# Designing a nanobody against a phage head-closure protein

The target is the head-closure protein of an unclassified Caudoviricetes virus.

Target sequence: MTCNTNQNIGLEWVAGDTEHFVINRLDPDRVPIDMTGMTATMSLRRKVTDQDAAITMTGEITISEGKIDFTASSTQTRSLAAGRRVAKYVYDCQISDGINVTTLVGGTVTVSLDVTR

Starting nanobody, numbered sequentially along the chain: EVQLVESGGGTVQPGGSLRLSCEVSGTGFEIELMGWDRQAPGKQRELVATITSSGRTSYADSVKGRFAISRDKDKNTVYLEMNNLKPEDTAVYYCDVSYWDLDYEDVLESWGQGTQVTVSS

Co-folded model of the target and the binder:
Amino acid sequence: MTCNTNQNIGLEWVAGDTEHFVINRLDPDRVPIDMTGMTATMSLRRKVTDQDAAITMTGEITISEGKIDFTASSTQTRSLAAGRRVAKYVYDCQISDGINVTTLVGGTVTVSLDVTR
Amino acid sequence: EVQLVESGGGTVQPGGSLRLSCEVSGTGFEIELMGWDRQAPGKQRELVATITSSGRTSYADSVKGRFAISRDKDKNTVYLEMNNLKPEDTAVYYCDVSYWDLDYEDVLESWGQGTQVTVSS
């Protein structure tokens, strides 16, 4: 799934699949916003108030495209199911230059088992 | 707490069709996943079909192409259309719901009482 910044997006992931979440940061003229030297993270929690994330992913930034690609591995998505048919998480994606931290997007991730496997 | 009411089971000949229904009622929840399990005599319960709140479906290999799951979002009702039934489909079929409980703040799971499907040759 691909989104622009400042959105509240619900995600549906399948346990055991590799899942991607892509954020494009472009100005109104579709020019990439400069993310040189920045770090992007995506954290999933069972509840927004939890201190520890269930998982945290570092985004792969493609500066020339203004793109951040978060990948949850098959092992991570399987772990998020936690032995249940459905598990639900809240997430946010943040970007940092080492001084300032900005939340780009957040929402829910619903992880479900795939019967066809 | 949710309540599940299943209906539509019965006895049919091989090649026949049945349609199961399950109505989910109650307050304080949001449906995440609905589906059907079955359990044949002497066998373990198996997951047959699921449908997500967004309408994405998934099926066990043994029923793919013959069964179709659907839902009525207005009524919180899930259906299983079973076609070309075989003796090996004989089982008790259970409605299965995974839901977000607004008070408990977690996903809970509930099953119905079961409805018998018998395919006799």
């Amino acid at each position: 799934m691909t989104c622009n910044t400042n959105q509240n997006i619900g995600l549906e992931w399948v346990a055991g699949d590799t899942e991607h979440f892509v954020i494009n940061r472009l100005d109104p003229d579709r020019v990439p916003i400069d993310m040189t030297g920045m770090t992007a993270t995506m954290s999933l929690r069972r509840k927004v108030t939890d201190q520890d994330a269930a998982i945290t992913m570092t985004g792969e930034i493609t500066i020339s495209e203004g793109k951040i690609d978060f990948t949850a591995s098959s092992t991570q998505t399987r772990s998020l199911a936690a032995g249940r048919r459905v598990a639900k998480y809240v997430y946010d994606c943040q970007i940092s230059d080492g001084i300032n931290v900005t939340t780009l997007v957040g929402g829910t991730v619903t992880v479900s088992l795939d019967v066809t496997r | 707490e949710v309540q599940l009411v299943e209906s539509g089971g019965g006895t049919v000949q091989p090649g026949g069709s049945l349609r199961l229904s399950c109505e989910v009622s109650g307050t304080g929840f949001e449906i995440e996943l609905m589906g059907w399990d079955r359990q044949a005599p002497g066998k373990q319960r198996e997951l047959v079909a699921t449908i997500t709140s967004s309408g994405r479906t998934s099926y066990a290999d043994s029923v793919k192409g013959r069964f179709a799951i659907s839902r009525d979002k207005d009524k919180n009702t899930v259906y299983l259309e079973m076609n070309n039934l075989k003796p090996e489909d004989t089982a008790v079929y259970y409605c299965d719901v995974s839901y977000w409980d607004l008070d408990y703040e977690d996903v809970l799971e509930s099953w119905g009482q079961g409805t018998q499907v018998t395919v006799s040759s």

All structures and binding effects described here are computed predictions, not measurements.

## Design 1: D96W

Does D96W raise, lower or preserve binding?

Result: It lowers predicted binding. The binder's D96, in CDR3, forms a salt bridge with target R85. Tryptophan removes that charge and adds bulk, and the model can no longer place the binder reliably. The starting nanobody remains the incumbent, the best design so far.

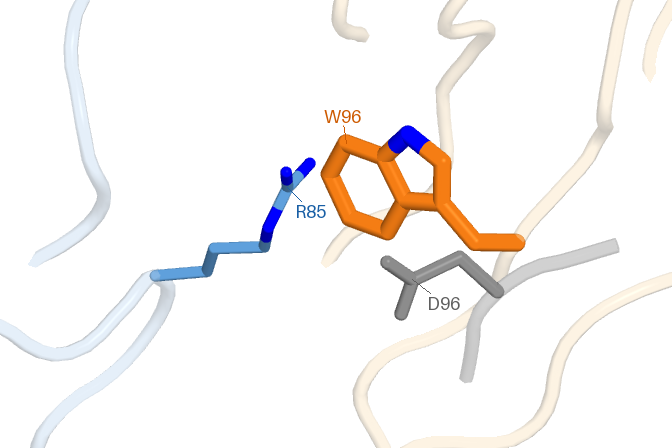
D96W beside target R85, with the old side chain in gray, the new one in orange and the target in blue. The close-ups each come from a single predicted structure, whose polar contacts are dashed; the text counts only contacts that most of the models share.

## Design 2: Y104L

How does Y104L alter the interaction?

Result: The predicted interaction is essentially unaltered. Neither tyrosine nor leucine keeps a lasting hold on the target from this CDR3 position, so the incumbent stays.

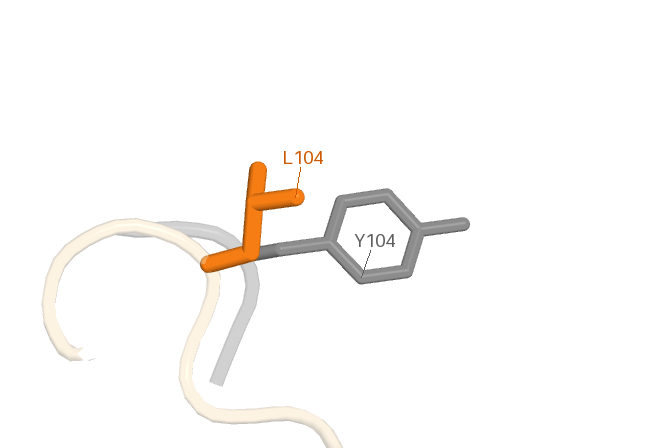
Y104L, with no target residue near enough to show.

## Design 3: Y59L

Does the Y59L variant bind more tightly than the incumbent?

Result: No, predicted binding is about the same. This CDR2 residue only grazes target V115 and T116, with or without its aromatic ring. Tyrosine stays.

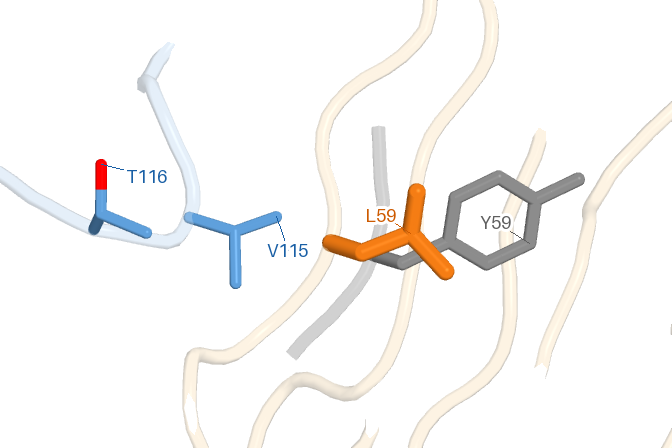
Y59L near target V115 and T116.

## Design 4: S98P

Is S98P likely to reinforce the interaction?

Result: No, it is predicted to undermine it severely. The binder's S98, in CDR3, rests against target V86. With proline, no dependable binding pose emerges, perhaps because its ring constrains the backbone and removes an amide hydrogen. The replacement is dropped.

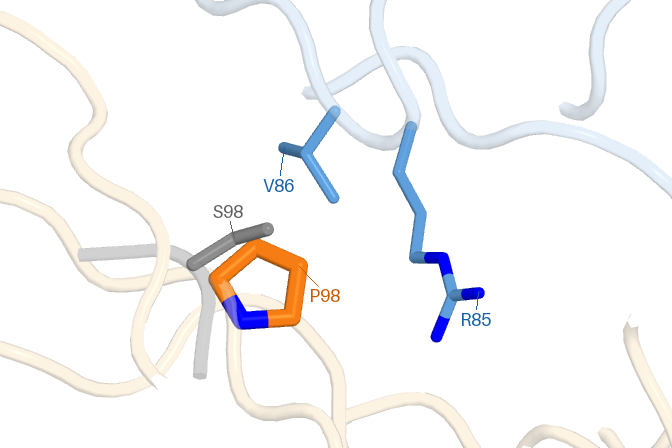
S98P beside target R85 and V86.

## Design 5: L33M

After L33M, how does the binder compare with the incumbent?

Result: It is predicted to bind better. Leucine at this CDR1 position touches target V86, while methionine reaches R85 as well. Its longer, flexible chain probably fits more closely along the valine and the arginine's nonpolar stem. This design becomes the incumbent.

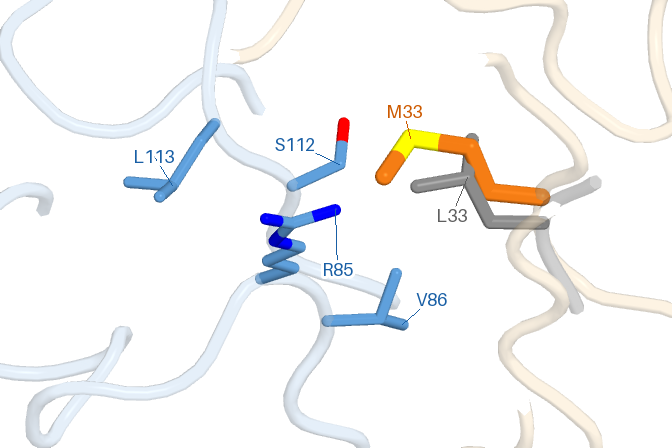
L33M with target R85, V86, S112 and L113.

## Design 6: W100D

Does W100D strengthen, weaken or preserve binding?

Result: It weakens predicted binding. The binder's W100, in CDR3, lies against target K88. Aspartate keeps in contact and adds a salt bridge, yet fares worse. A broad ring against the lysine seems worth more than another charge, especially as binder E32 already pairs with K88. Tryptophan stays.

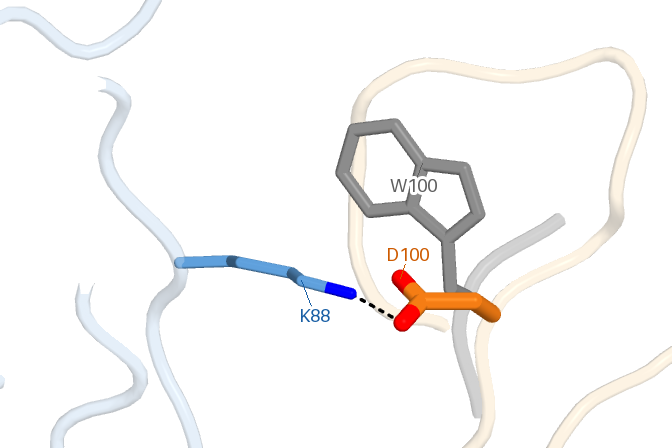
W100D beside target K88.

## Design 7: V107W

What does V107W do to the interaction?

Result: The predicted interaction is greatly diminished. The binder's V107, in CDR3, nestles against target V86 while its backbone hydrogen-bonds to target R84. Tryptophan leaves the pose uncertain, plausibly because it is too large for this close fit. Valine stays.

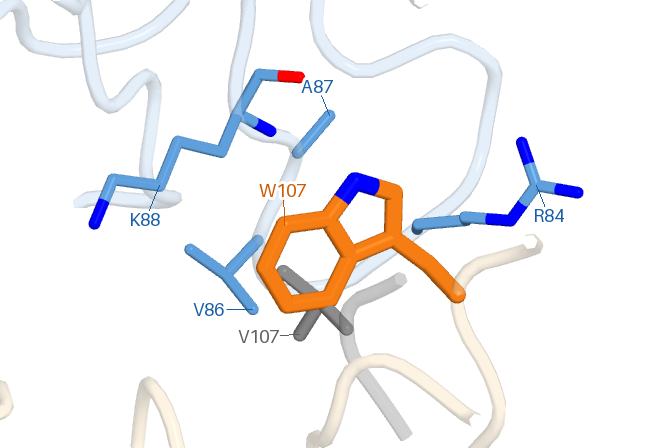
V107W among target R84, V86, A87 and K88.

## Design 8: T50V

Does the T50V variant bind more tightly than the incumbent?

Result: Yes, tighter binding is predicted. Threonine at this CDR2 position meets target V115. Valine swaps the hydroxyl for a methyl group and touches both L113 and V115, a nonpolar patch that probably favors the greasier side chain.

Binder L47 also gains contact with target L113, and binder R56 hydrogen-bonds to that residue's backbone. Binder M33 shifts from target R85 to S112. The new incumbent carries L33M and T50V.

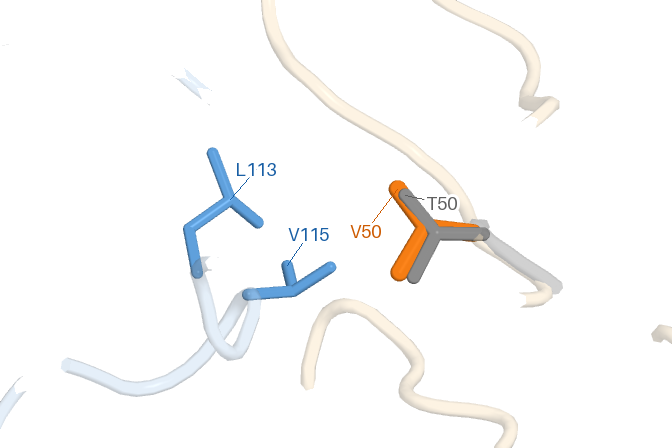
T50V beside target L113 and V115.

## Design 9: S58D

Is S58D likely to reinforce the interaction?

Result: No, it is predicted to undermine it. The binder's S58, in CDR2, hydrogen-bonds to target D114 and the backbone of V115. Aspartate keeps the backbone bond and adds one to target T116, but puts a negative charge next to D114.

Repulsion probably outweighs the gains. Binder V50 also loses touch with target L113, among other shifts. Serine stays.

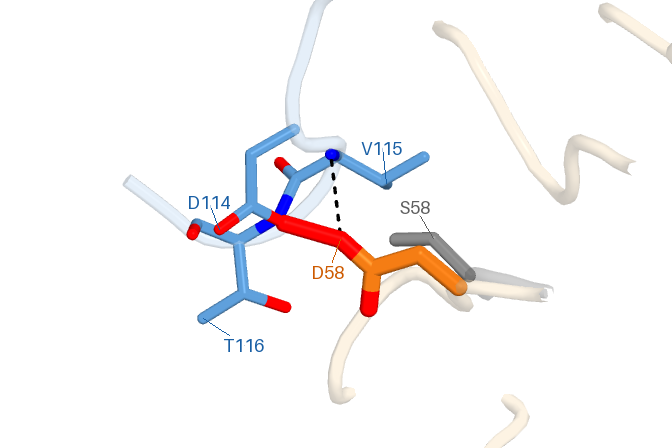
S58D with target D114, V115 and T116.

## Design 10: Y59R

After Y59R, how does the binder compare with the incumbent?

Result: It is predicted to bind comparably. Like tyrosine and leucine, arginine only brushes target V115 and T116, suggesting that this position is too peripheral to matter much. The incumbent stands.

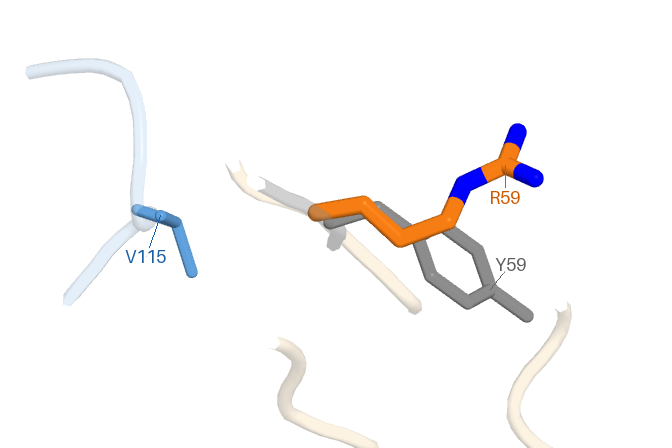
Y59R near target V115.

## Design 11: S98N

Does S98N raise, lower or preserve binding?

Result: It raises predicted binding. Asparagine sits against target V86 just as serine does, so its own contacts don't explain the gain. Nearby, binder M33 moves from target S112 back to R85, and binder framework residue W111 now meets R85 too. The benefit may come from this repacking. S98N joins L33M and T50V in the incumbent.

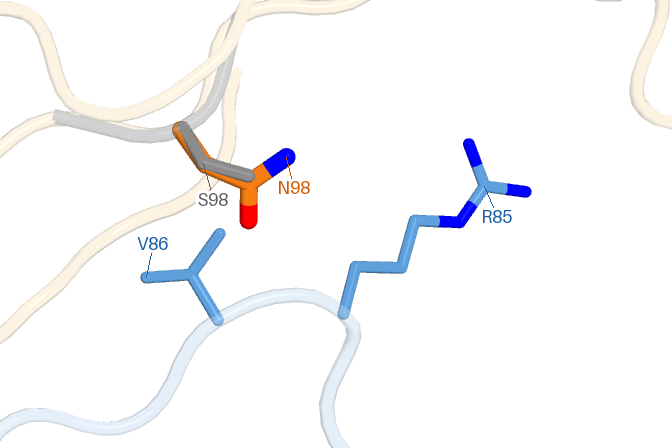
S98N beside target R85 and V86.

## Design 12: T52V

How does T52V alter the interaction?

Result: The predicted interaction is much the same. This CDR2 threonine skims target E12 and S112, and valine skims only S112. Binder M33 loses its contact with target R85 at no evident cost. Unlike position 50, this spot seems to offer valine no nonpolar patch, and threonine stays.

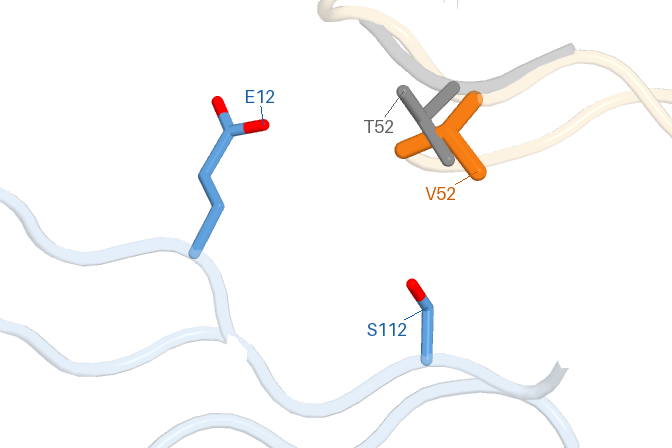
T52V near target E12 and S112.

## Design 13: T57I

Does the T57I variant bind more tightly than the incumbent?

Result: No, predicted binding is essentially unchanged. Its CDR2 neighbors engage the target, but position 57 makes no consistent contact as either residue. The replacement is not kept.

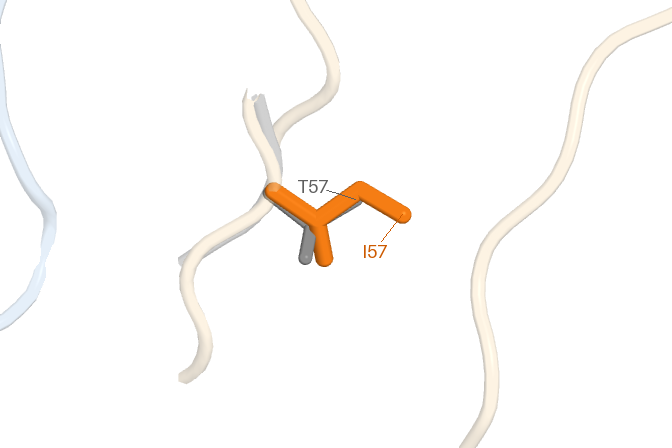
T57I, with no target residue close enough to draw.

## Design 14: L102Y

Is L102Y likely to reinforce the interaction?

Result: No, it is predicted to leave it as is. Leucine at this CDR3 position finds no stable partner on the target, and neither does the larger tyrosine. Leucine stays.

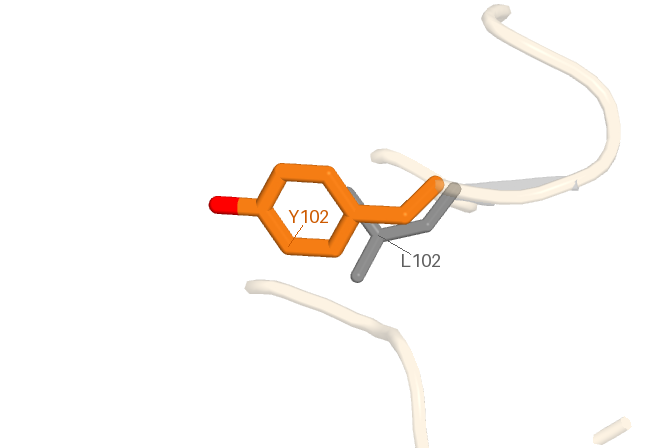
L102Y, with no target residue in range.

## Design 15: D96L

After D96L, how does the binder compare with the incumbent?

Result: It is predicted to bind far worse. Leucine touches target R85 but cannot replace aspartate's salt bridge, and binder M33, L47 and V50 all lose contact with target L113. Together with D96W, this suggests that the negative charge helps seat the wider interface. Aspartate stays.

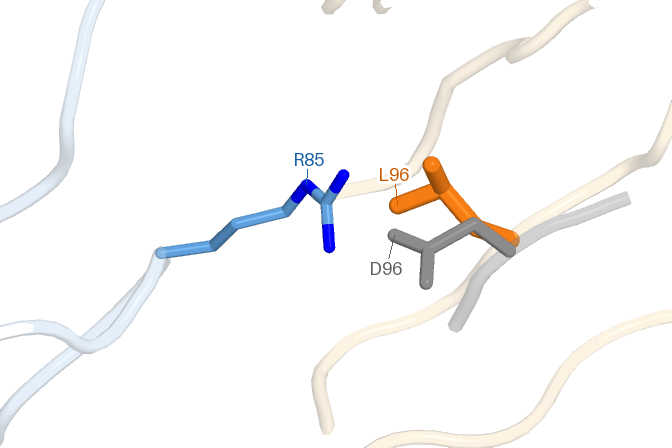
D96L beside target R85.

## Design 16: D106N

Does D106N strengthen, weaken or preserve binding?

Result: It sharply weakens predicted binding. The binder's D106, in CDR3, forms salt bridges with target R46 and R84. Asparagine, similar in shape but neutral, only grazes R84, which points to charge as the key feature. A regained hydrogen bond from binder S58 to target D114 does not compensate, and the replacement is dropped.

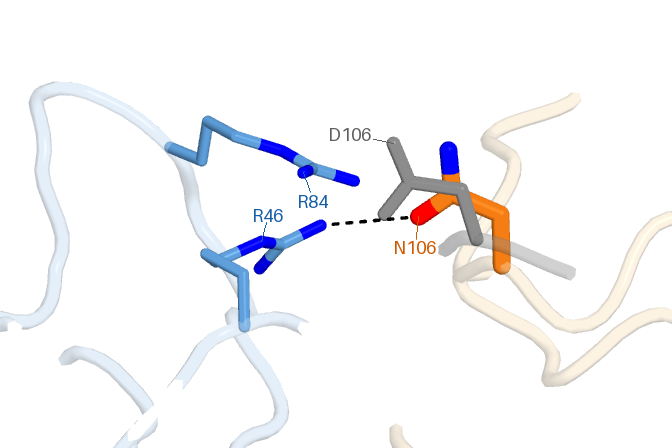
D106N with target R46 and R84.

## Design 17: L108S

What does L108S do to the interaction?

Result: It makes little predicted difference. Although it lies between the binder's interface residues V107 and E109, this CDR3 position has no persistent target contact as leucine or serine. The incumbent stands.

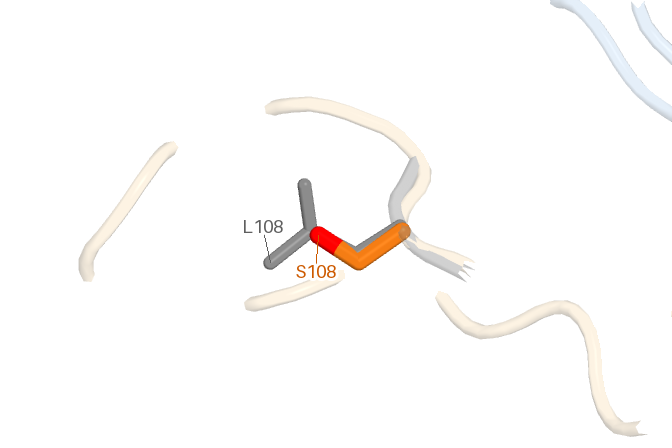
L108S, with no target residue near enough to appear.

## Design 18: V50I

Does the V50I variant bind more tightly than the incumbent?

Result: No, predicted binding is about equal. Isoleucine covers target L113 and V115, as valine does. Binder S58 gains a hydrogen bond to target D114, while binder M33 and W111 lose contact with target L113 and R85, respectively. The extra carbon appears to be tolerated without helping, so valine stays.

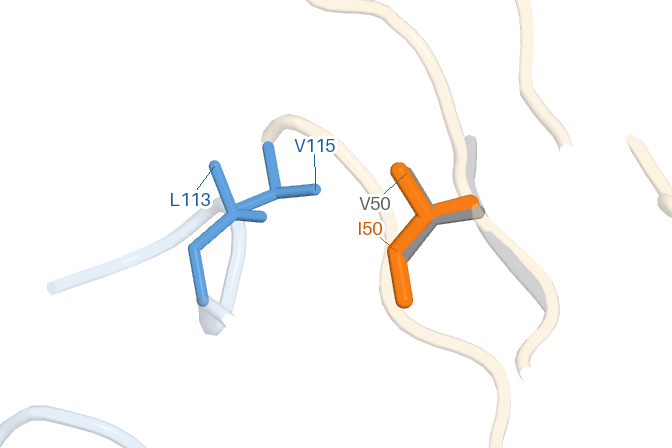
V50I beside target L113 and V115.

## Design 19: N98G

Is N98G likely to reinforce the interaction?

Result: No, it is predicted to undermine it badly. Glycine removes the side chain that meets target V86, and the binder's placement becomes unreliable. Since proline also fares poorly, this position may need both a side chain and a backbone that is neither too loose nor too constrained. Asparagine stays.

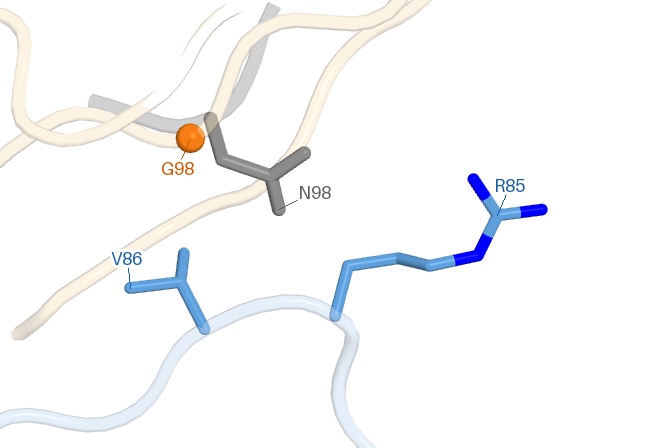
N98G beside target R85 and V86.

## The final design

The best design overall is design 11, carrying L33M, T50V and S98N. It is predicted to bind far better than the starting nanobody, with a confidently modelled interface.

Final sequence: EVQLVESGGGTVQPGGSLRLSCEVSGTGFEIEMMGWDRQAPGKQRELVAVITSSGRTSYADSVKGRFAISRDKDKNTVYLEMNNLKPEDTAVYYCDVNYWDLDYEDVLESWGQGTQVTVSS

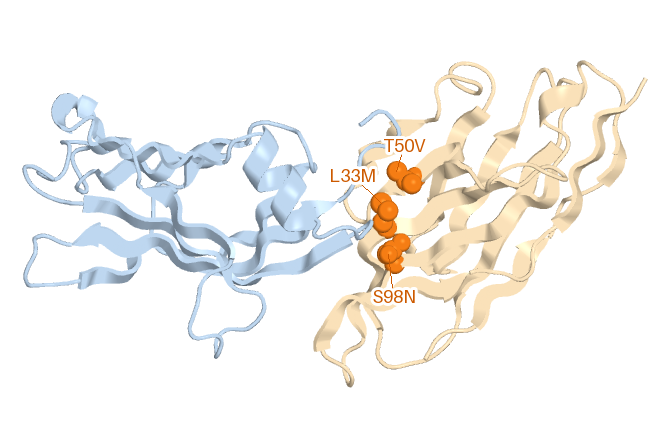
The final complex, with the target in pale blue, the binder in pale orange and the side chains that differ from the start as orange spheres.

## What this target wants from a binder

The predictions favor acidic side chains facing the target's basic residues. Keep binder D96 against target R85, and binder D106 against target R46 and R84. Binder D37 and E109 also pair with R85, and binder E32 with target K88, though these go untested.

Around target V86, the models favor methionine at binder position 33, asparagine at 98 and a compact valine at 107. Target K88 prefers tryptophan to aspartate at binder position 100.

Target L113 and V115 suit a nonpolar valine or isoleucine at binder position 50, with L47 alongside. At the polar edge, binder S58 and R56 meet target D114, and binder S54 hydrogen-bonds to target E12. The replacements tried at binder positions 52, 57, 59, 102, 104 and 108 make little predicted difference.

The predictions argue against removing the charge at binder position 96 or 106, placing an acid beside target D114, putting proline or glycine at binder position 98, and crowding binder position 107 with a bulky ring.